Side-chain changes in a minibinder against a DUF551 domain-containing protein

The target is a DUF551 domain-containing protein from Eubacteriales.

Target sequence: MFGLVRKKALIRYMKEIKDENRASNIYAKYPPKDNKQEKLNCYSQGYEDGTDNFYNVMVDIIRKHMNDGWIPVEERLPEVPDDMEDEYCPEFNVTIKGASRATTLKYSPDGAWFDDSGQVYVVIAWRPLPDLYKKIQEENK

Starting minibinder: QEESEEELEKEVKKAIKQFKNVMKYNTEKIEELDIDDERVEDVIEQFRKTEDKFEEALKILLE

Predicted starting complex, target first:
């Protein structure tokens, strides 16, 4: 299993491969002169789109398994209905800026991360809460 | 830990297979056009190099 440093280097390397492929795909960038060139551009675009999609899928896989599913707030924020009352706002596992351990906070439609007292915190990353532990029938084995 | 590594390998292999299917489809369609232009061969070679680089990187991930 890769450590965090090697994981980040791998993501960066894969992004370079994706960007290099996009930069080199000249057929996607030029107007076609005939039907064959139009199809060539279409399939070249399909290849480029496939490369982009593969990169995005791999980032998601790596994040899930090597970054414990953490989502940086600068990348994406939770979606909450606009009319959600504070009591019913969804909860997430969060990393508060400067904290030594993760905790749970609610996220408001106004973009605030808050606890049950209403105190607001600066969050740098979040992830969905895991499912509750279910006791497996191991004592019967 | 072992179960997580097995799931990672399964997800990576599935993603690679889907990626290669997309690449193969588009490359084969380009080849079927039978365009007499040296740039077409250069484009296909670049695509194959890109695929090889990704596979090499992911082998390192899965070692």
């Amino acid at each position: 299993m890769f450590g965090l440093v090697r994981k980040k280097a791998l993501i960066r390397y894969m992004k370079e491969i994706k960007d290099e492929n996009r930069a080199s795909n000249i057929y996607a960038k030029y107007p076609p002169k005939d039907n064959k060139q139009e199809k060539l551009n279409c399939y070249s675009q399909g290849y480029e789109d496939g490369t982009d999609n593969f990169y995005n899928v791999m980032v998601d896989i790596i994040r899930k398994h090597m970054n414990d599913g953490w989502i940086p707030v600068e990348e994406r924020l939770p979606e909450v209905p606009d009319d959600m009352e504070d009591e019913y706002c969804p909860e997430f596992n969060v990393t508060i800026k400067g904290a030594s351990r993760a905790t749970t906070l609610k996220y408001s439609p106004d973009g605030a991360w808050f606890d049950d007292s209403g105190q607001v915190y600066v969050v740098i990353a979040w992830r969905p809460l895991p499912d509750l532990y279910k006791k497996i029938q191991e004592e019967n084995k | 830990q072992e179960e997580s590594e097995e799931e990672l390998e399964k997800e990576v292999k599935k993603a690679i297979k889907q990626f290669k299917n997309v690449m193969k489809y588009n490359t084969e369609k380009i080849e079927e056009l039978d365009i007499d232009d040296e740039r077409v061969e250069d484009v296909i070679e670049q695509f194959r190099k890109t695929e090889d680089k990704f596979e090499e990187a992911l082998k390192i991930l899965l070692e």

All structures and rankings here are computed predictions, and none has been checked by experiment.

The first mutant changes E to I at position 5, K to L at 29, I to F at 30 and F to N at 54. Originally, position 5 has no stable contact, 29 meets target Y43, 30 meets target L40 and Y43, and 54 sits among target M14, I17, T51 and F54. The mutant ranks far worse than the start and cannot be placed reliably. Putting a polar amide in a largely hydrophobic patch may contribute, though no change is isolated.

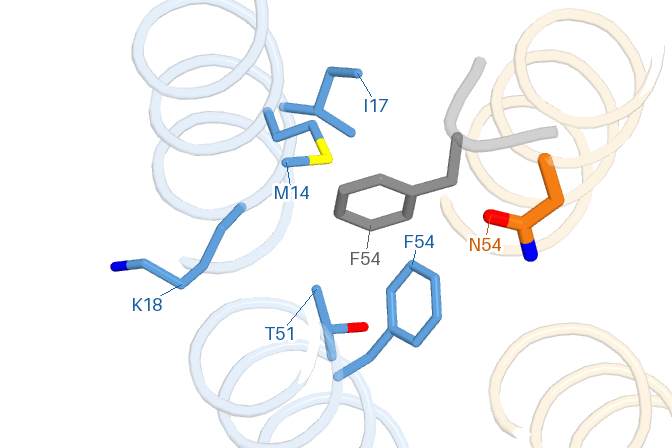
F to N at position 54, overlaid on the earlier pose near target M14, I17 and F54, with the old side chain gray, the new orange and the target blue. Throughout, dashed lines are the polar contacts of just the one model drawn; only those that persist from model to model count as bonds in the text.

Changing I to A at position 60 shortens a helix 2 residue that grazes target R6. The ranking is essentially unchanged, so the start remains the working design. Alanine only brushes target F2, suggesting a peripheral position.

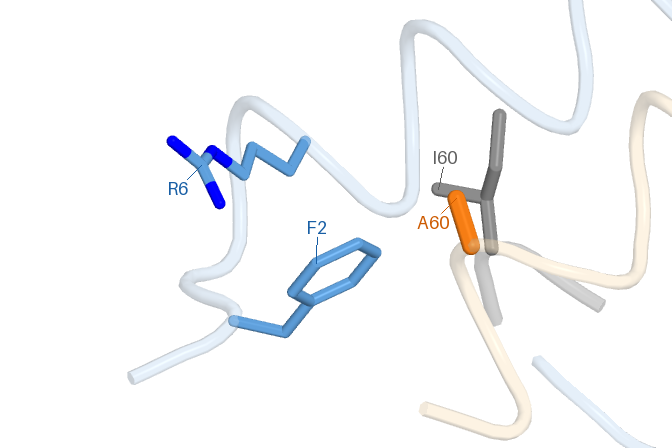
I to A at position 60, with target F2 and R6.

Next come E to F at position 11, F to L at 47, L to Q at 58 and I to F at 60. Binder E11 contacts target I61, salt-bridges to K64 and hydrogen-bonds to H65. Position 47 meets target S44 and Y47, 58 meets target F54 and M58, and 60 grazes target R6. This mutant underperforms heavily in silico, with no dependable binding geometry. Losing the glutamate's polar bonds and making position 58 polar are both plausible causes.

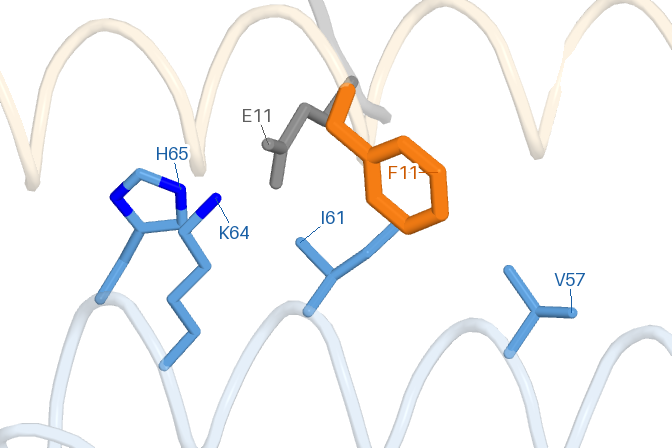
E to F at position 11, overlaid on the earlier pose near target I61, K64 and H65.

F to G at position 19 removes a helix 1 ring that rests against target G50 and F54. The mutant ranks worse. Glycine hardly reaches target F54, and binder A15 and I16 also lose contact with it. The ring probably fills the space over the target's glycine, and a new glycine may also loosen the binder's helix.

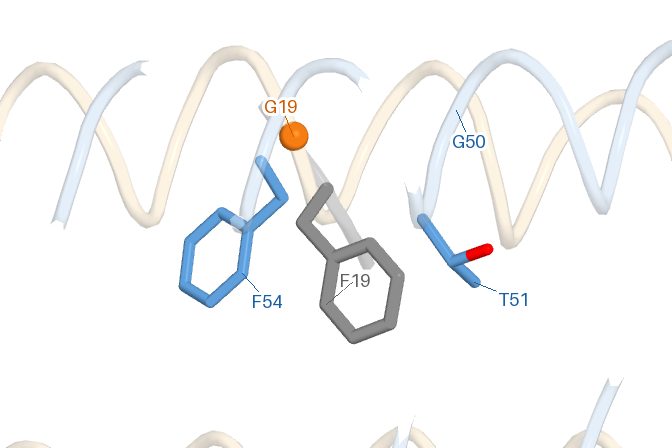
F to G at position 19, with target G50, T51 and F54.

Another mutant combines I to V at position 16, F to L at 19, L to F at 33 and R to L at 39. On the target, the original residues respectively touch F54; G50 and F54; K36, K39, L40 and Y43; and, faintly, I26. It ranks much worse and yields no trustworthy complex. Reduced coverage of target F54 or crowding at position 33 could be responsible.

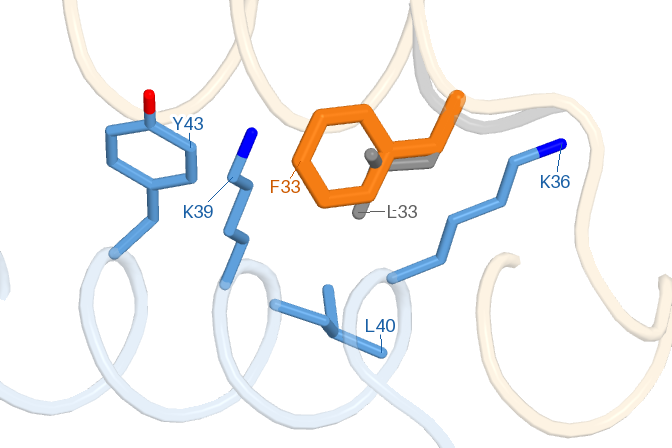
L to F at position 33, with target K36, K39, L40 and Y43.

A to Y at position 57 enlarges a helix 2 residue facing target Y13. It underperforms the working design in silico. Tyrosine keeps that contact and adds target I17, so the contacts do not explain the decline, although the ring may be too bulky here.

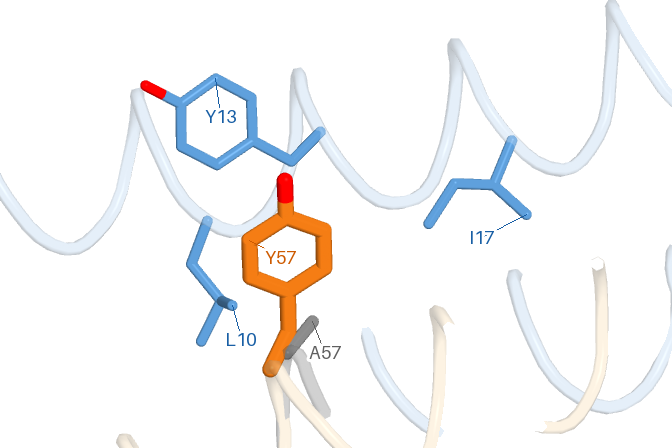
A to Y at position 57, with target L10, Y13 and I17.

F to Y at position 19 adds a hydroxyl to the ring lying against target G50 and F54. The mutant ranks better and becomes the working design. Tyrosine retains both contacts and also touches and hydrogen-bonds to target T51, while binder L58 gains target L10 and M14. The benefit likely comes from adding a polar bond without sacrificing aromatic packing.

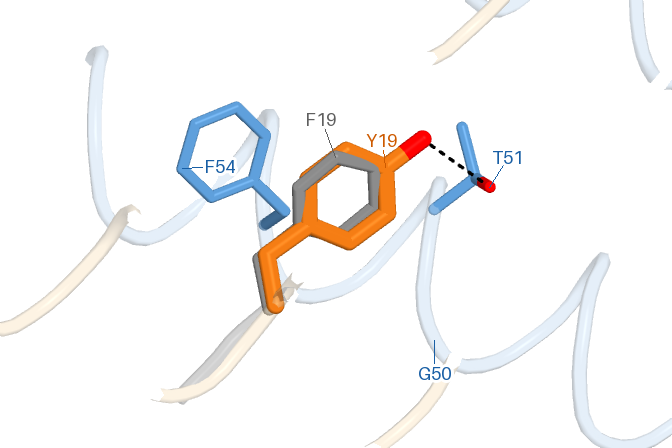
F to Y at position 19, with target G50, T51 and F54.

On this background, a mutant changes E to L at position 11, I to F at 30, R to D at 39 and L to F at 58. On the target, these positions respectively engage I61, K64 and H65; L40 and Y43; I26 and Y30; and L10, M14, F54 and M58. The ranking falls steeply, and the binder's placement is uncertain. Leucine cannot form the salt bridge, and the new rings may overfill their sites, but these effects are inseparable.

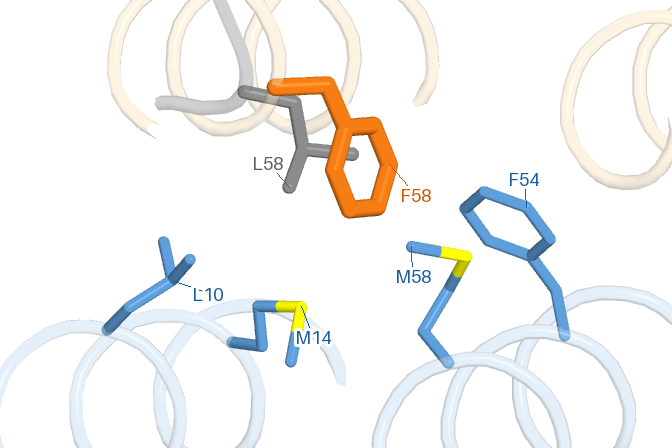
L to F at position 58, with target L10, M14, F54 and M58.

Helix 2 then receives D to K at position 42, V to L at 43, E to T at 51 and A to V at 57. Beforehand, position 42 has no lasting contact, 43 touches target Y27, 51 skims target Y47 and 57 touches target Y13. The mutant outperforms the working design in silico and replaces it. Binder L43 now spans target Y27 and Y47, and binder V57 meets target L10, Y13 and M14, while position 58 loses target L10 and M14. Positions 42 and 51 make no persistent contact. Modestly larger hydrophobic side chains may fit better, but the gain belongs to the set as a whole.

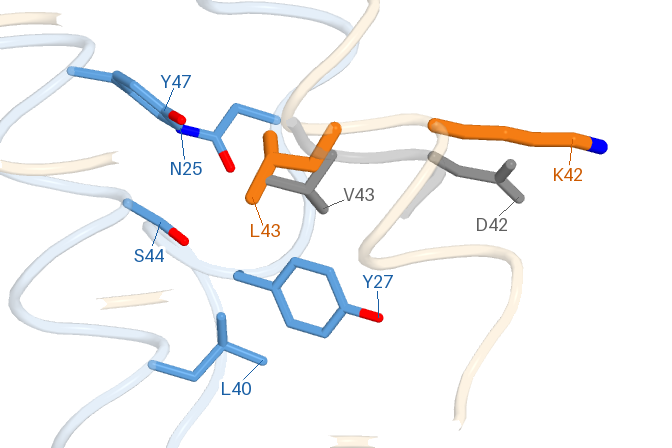
V to L at position 43 and D to K at 42, with target Y27, L40 and Y47.

L to M at position 8 alters a helix 1 residue beside target H65. It ranks about level with the working design and is not kept. Methionine makes the same contact, consistent with either nonpolar chain sufficing.

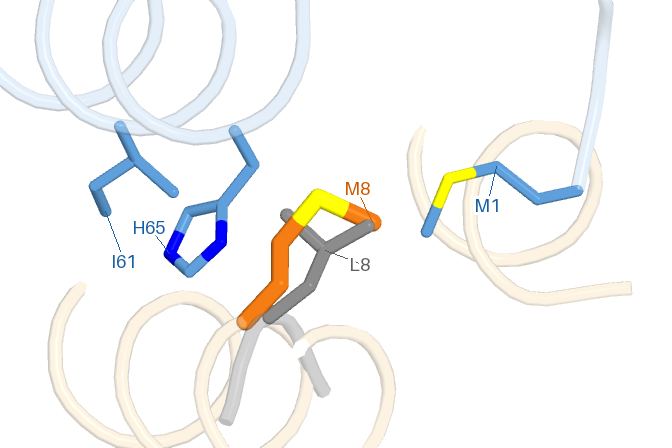
L to M at position 8, with target M1, I61 and H65.

S to D at position 4 replaces a residue hydrogen-bonded to target H65. The ranking again holds steady, and serine stays. Aspartate preserves the bond, and its charge brings no apparent advantage.

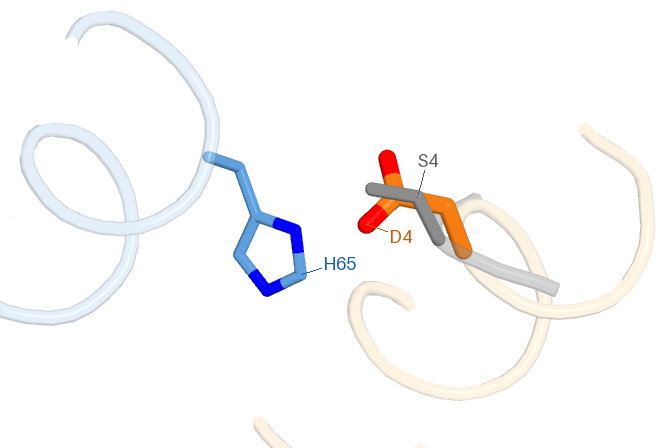
S to D at position 4, with target H65.

The next mutant carries N to R at position 26, K to P at 29, D to Q at 34 and D to S at 37. Position 26 originally lies against target Y43, G46 and Y47, and 29 against target Y43, while loop positions 34 and 37 graze target K36 and Y27. It ranks far worse, without a credible docked structure. Proline may disrupt helix 1, and arginine may be too long for its site.

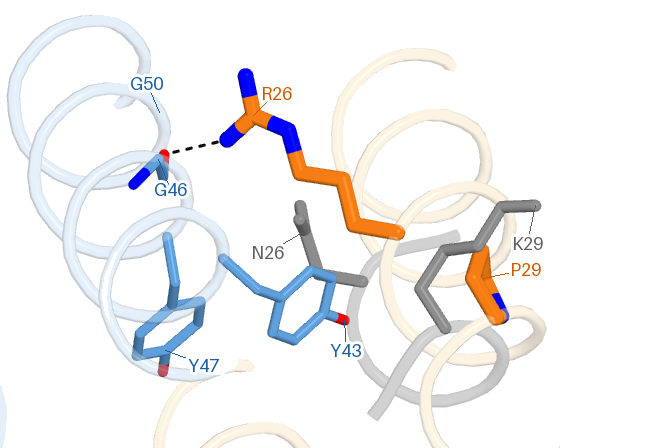
N to R at position 26 and K to P at 29, with target Y43, G46 and Y47.

L to F at position 43 introduces a ring where leucine touches target Y27 and Y47. The two designs rank similarly, so leucine is retained. Phenylalanine additionally reaches target N25 and S44, suggesting that the site has room for a ring but does not reward it.

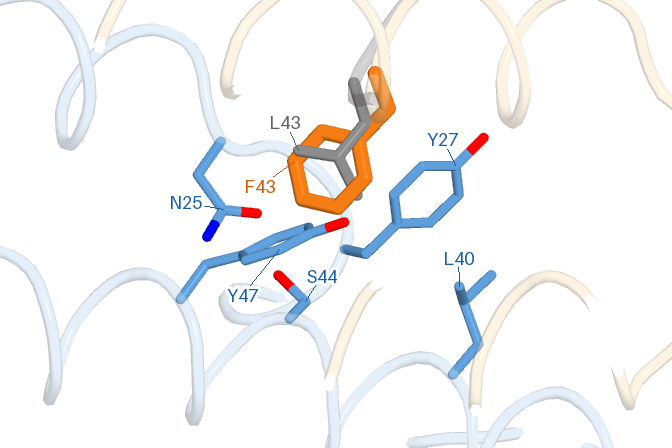
L to F at position 43, with target N25, Y27, S44 and Y47.

A further mutant changes A to F at position 15, I to M at 30, D to N at 37 and F to R at 54. On the target, the old residues respectively meet F54; L40, Y43 and Y47; Y27, lightly; and M14, I17, T51 and F54. It underperforms by a wide margin in silico, leaving the complex unresolved. Burying a charge at position 54 is a likely liability, though crowding at 15 could also matter.

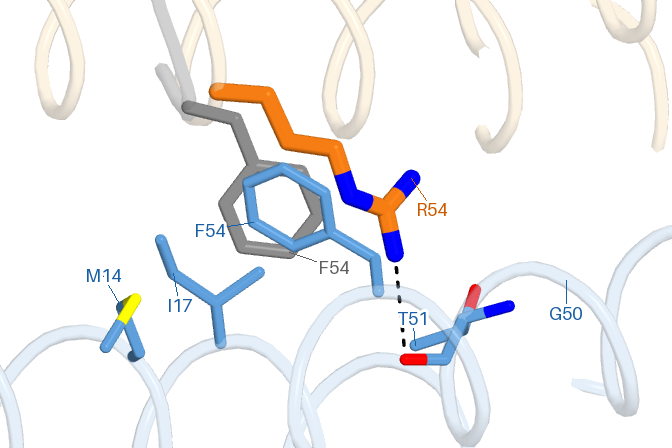
F to R at position 54, with target M14, I17, T51 and F54.

Y to K at position 19 replaces the ring that covers target G50, T51 and F54 and hydrogen-bonds to T51. This ranks worse. Lysine touches target N53 and F54 but leaves G50 and T51, and binder T27, I30 and L43 lose target Y47. Together with the glycine result, this suggests that the site prefers a broad, flat side chain.

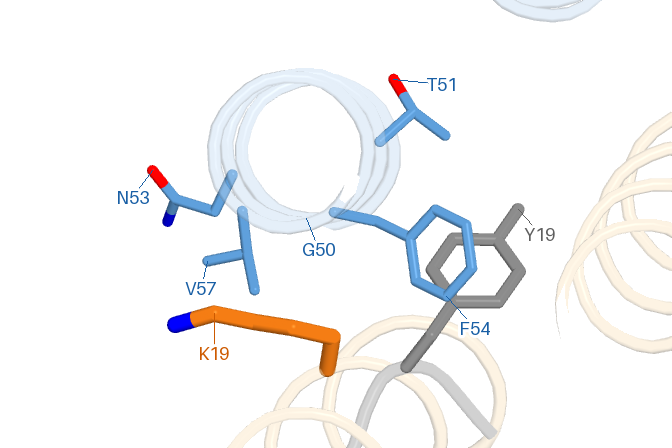
Y to K at position 19, with target G50, T51, N53 and F54.

Another combination is L to I at position 33, R to N at 39, F to L at 47 and L to N at 61. On the target, the old residues respectively contact K36, K39, L40 and Y43; Y27; N21 and Y47; and L10 and I62. The mutant underperforms in silico. Position 33 loses its backbone hydrogen bond to target K36, 47 loses target N21, and 61 loses target I62. Binder Q46 also gives up hydrogen bonds to target N21 and S24. These losses may outweigh new polar contacts, including a salt bridge between binder D34 and target K36.

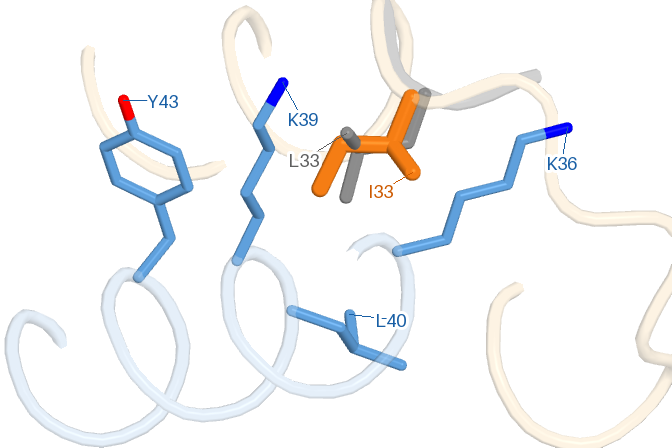
L to I at position 33, with target K36, K39, L40 and Y43.

The best design overall ranks better than the start and has a confidently predicted interface. It carries F to Y at position 19, D to K at 42, V to L at 43, E to T at 51 and A to V at 57.

Final minibinder: QEESEEELEKEVKKAIKQYKNVMKYNTEKIEELDIDDERVEKLIEQFRKTTDKFEEVLKILLE

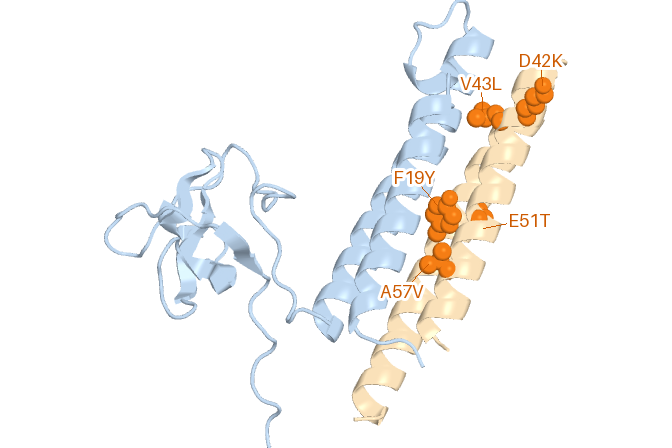
The final complex, with the target pale blue, the binder pale orange and the changed side chains as orange spheres.

Against this target, the predictions favor an aromatic ring at binder position 19, with tyrosine the best tested, covering target G50 and F54 and hydrogen-bonding to T51. They accept leucine or phenylalanine at 43, against target Y27 and Y47. At 57, valine accompanies a gain, whereas tyrosine ranks worse. Positions 4, 8 and 60 tolerate the changes tried.

Evidence from combined changes is less direct, but favors keeping binder F54, L58 and L61 on the target's hydrophobic patch, binder I30 and L33 against target L40 and Y43, binder F47 against target Y47, and binder E11 paired with target K64 and H65. The predictions discourage glycine or lysine at position 19 and, more tentatively, polar residues at 54, 58 or 61, new rings at closely packed sites, and proline within helix 1.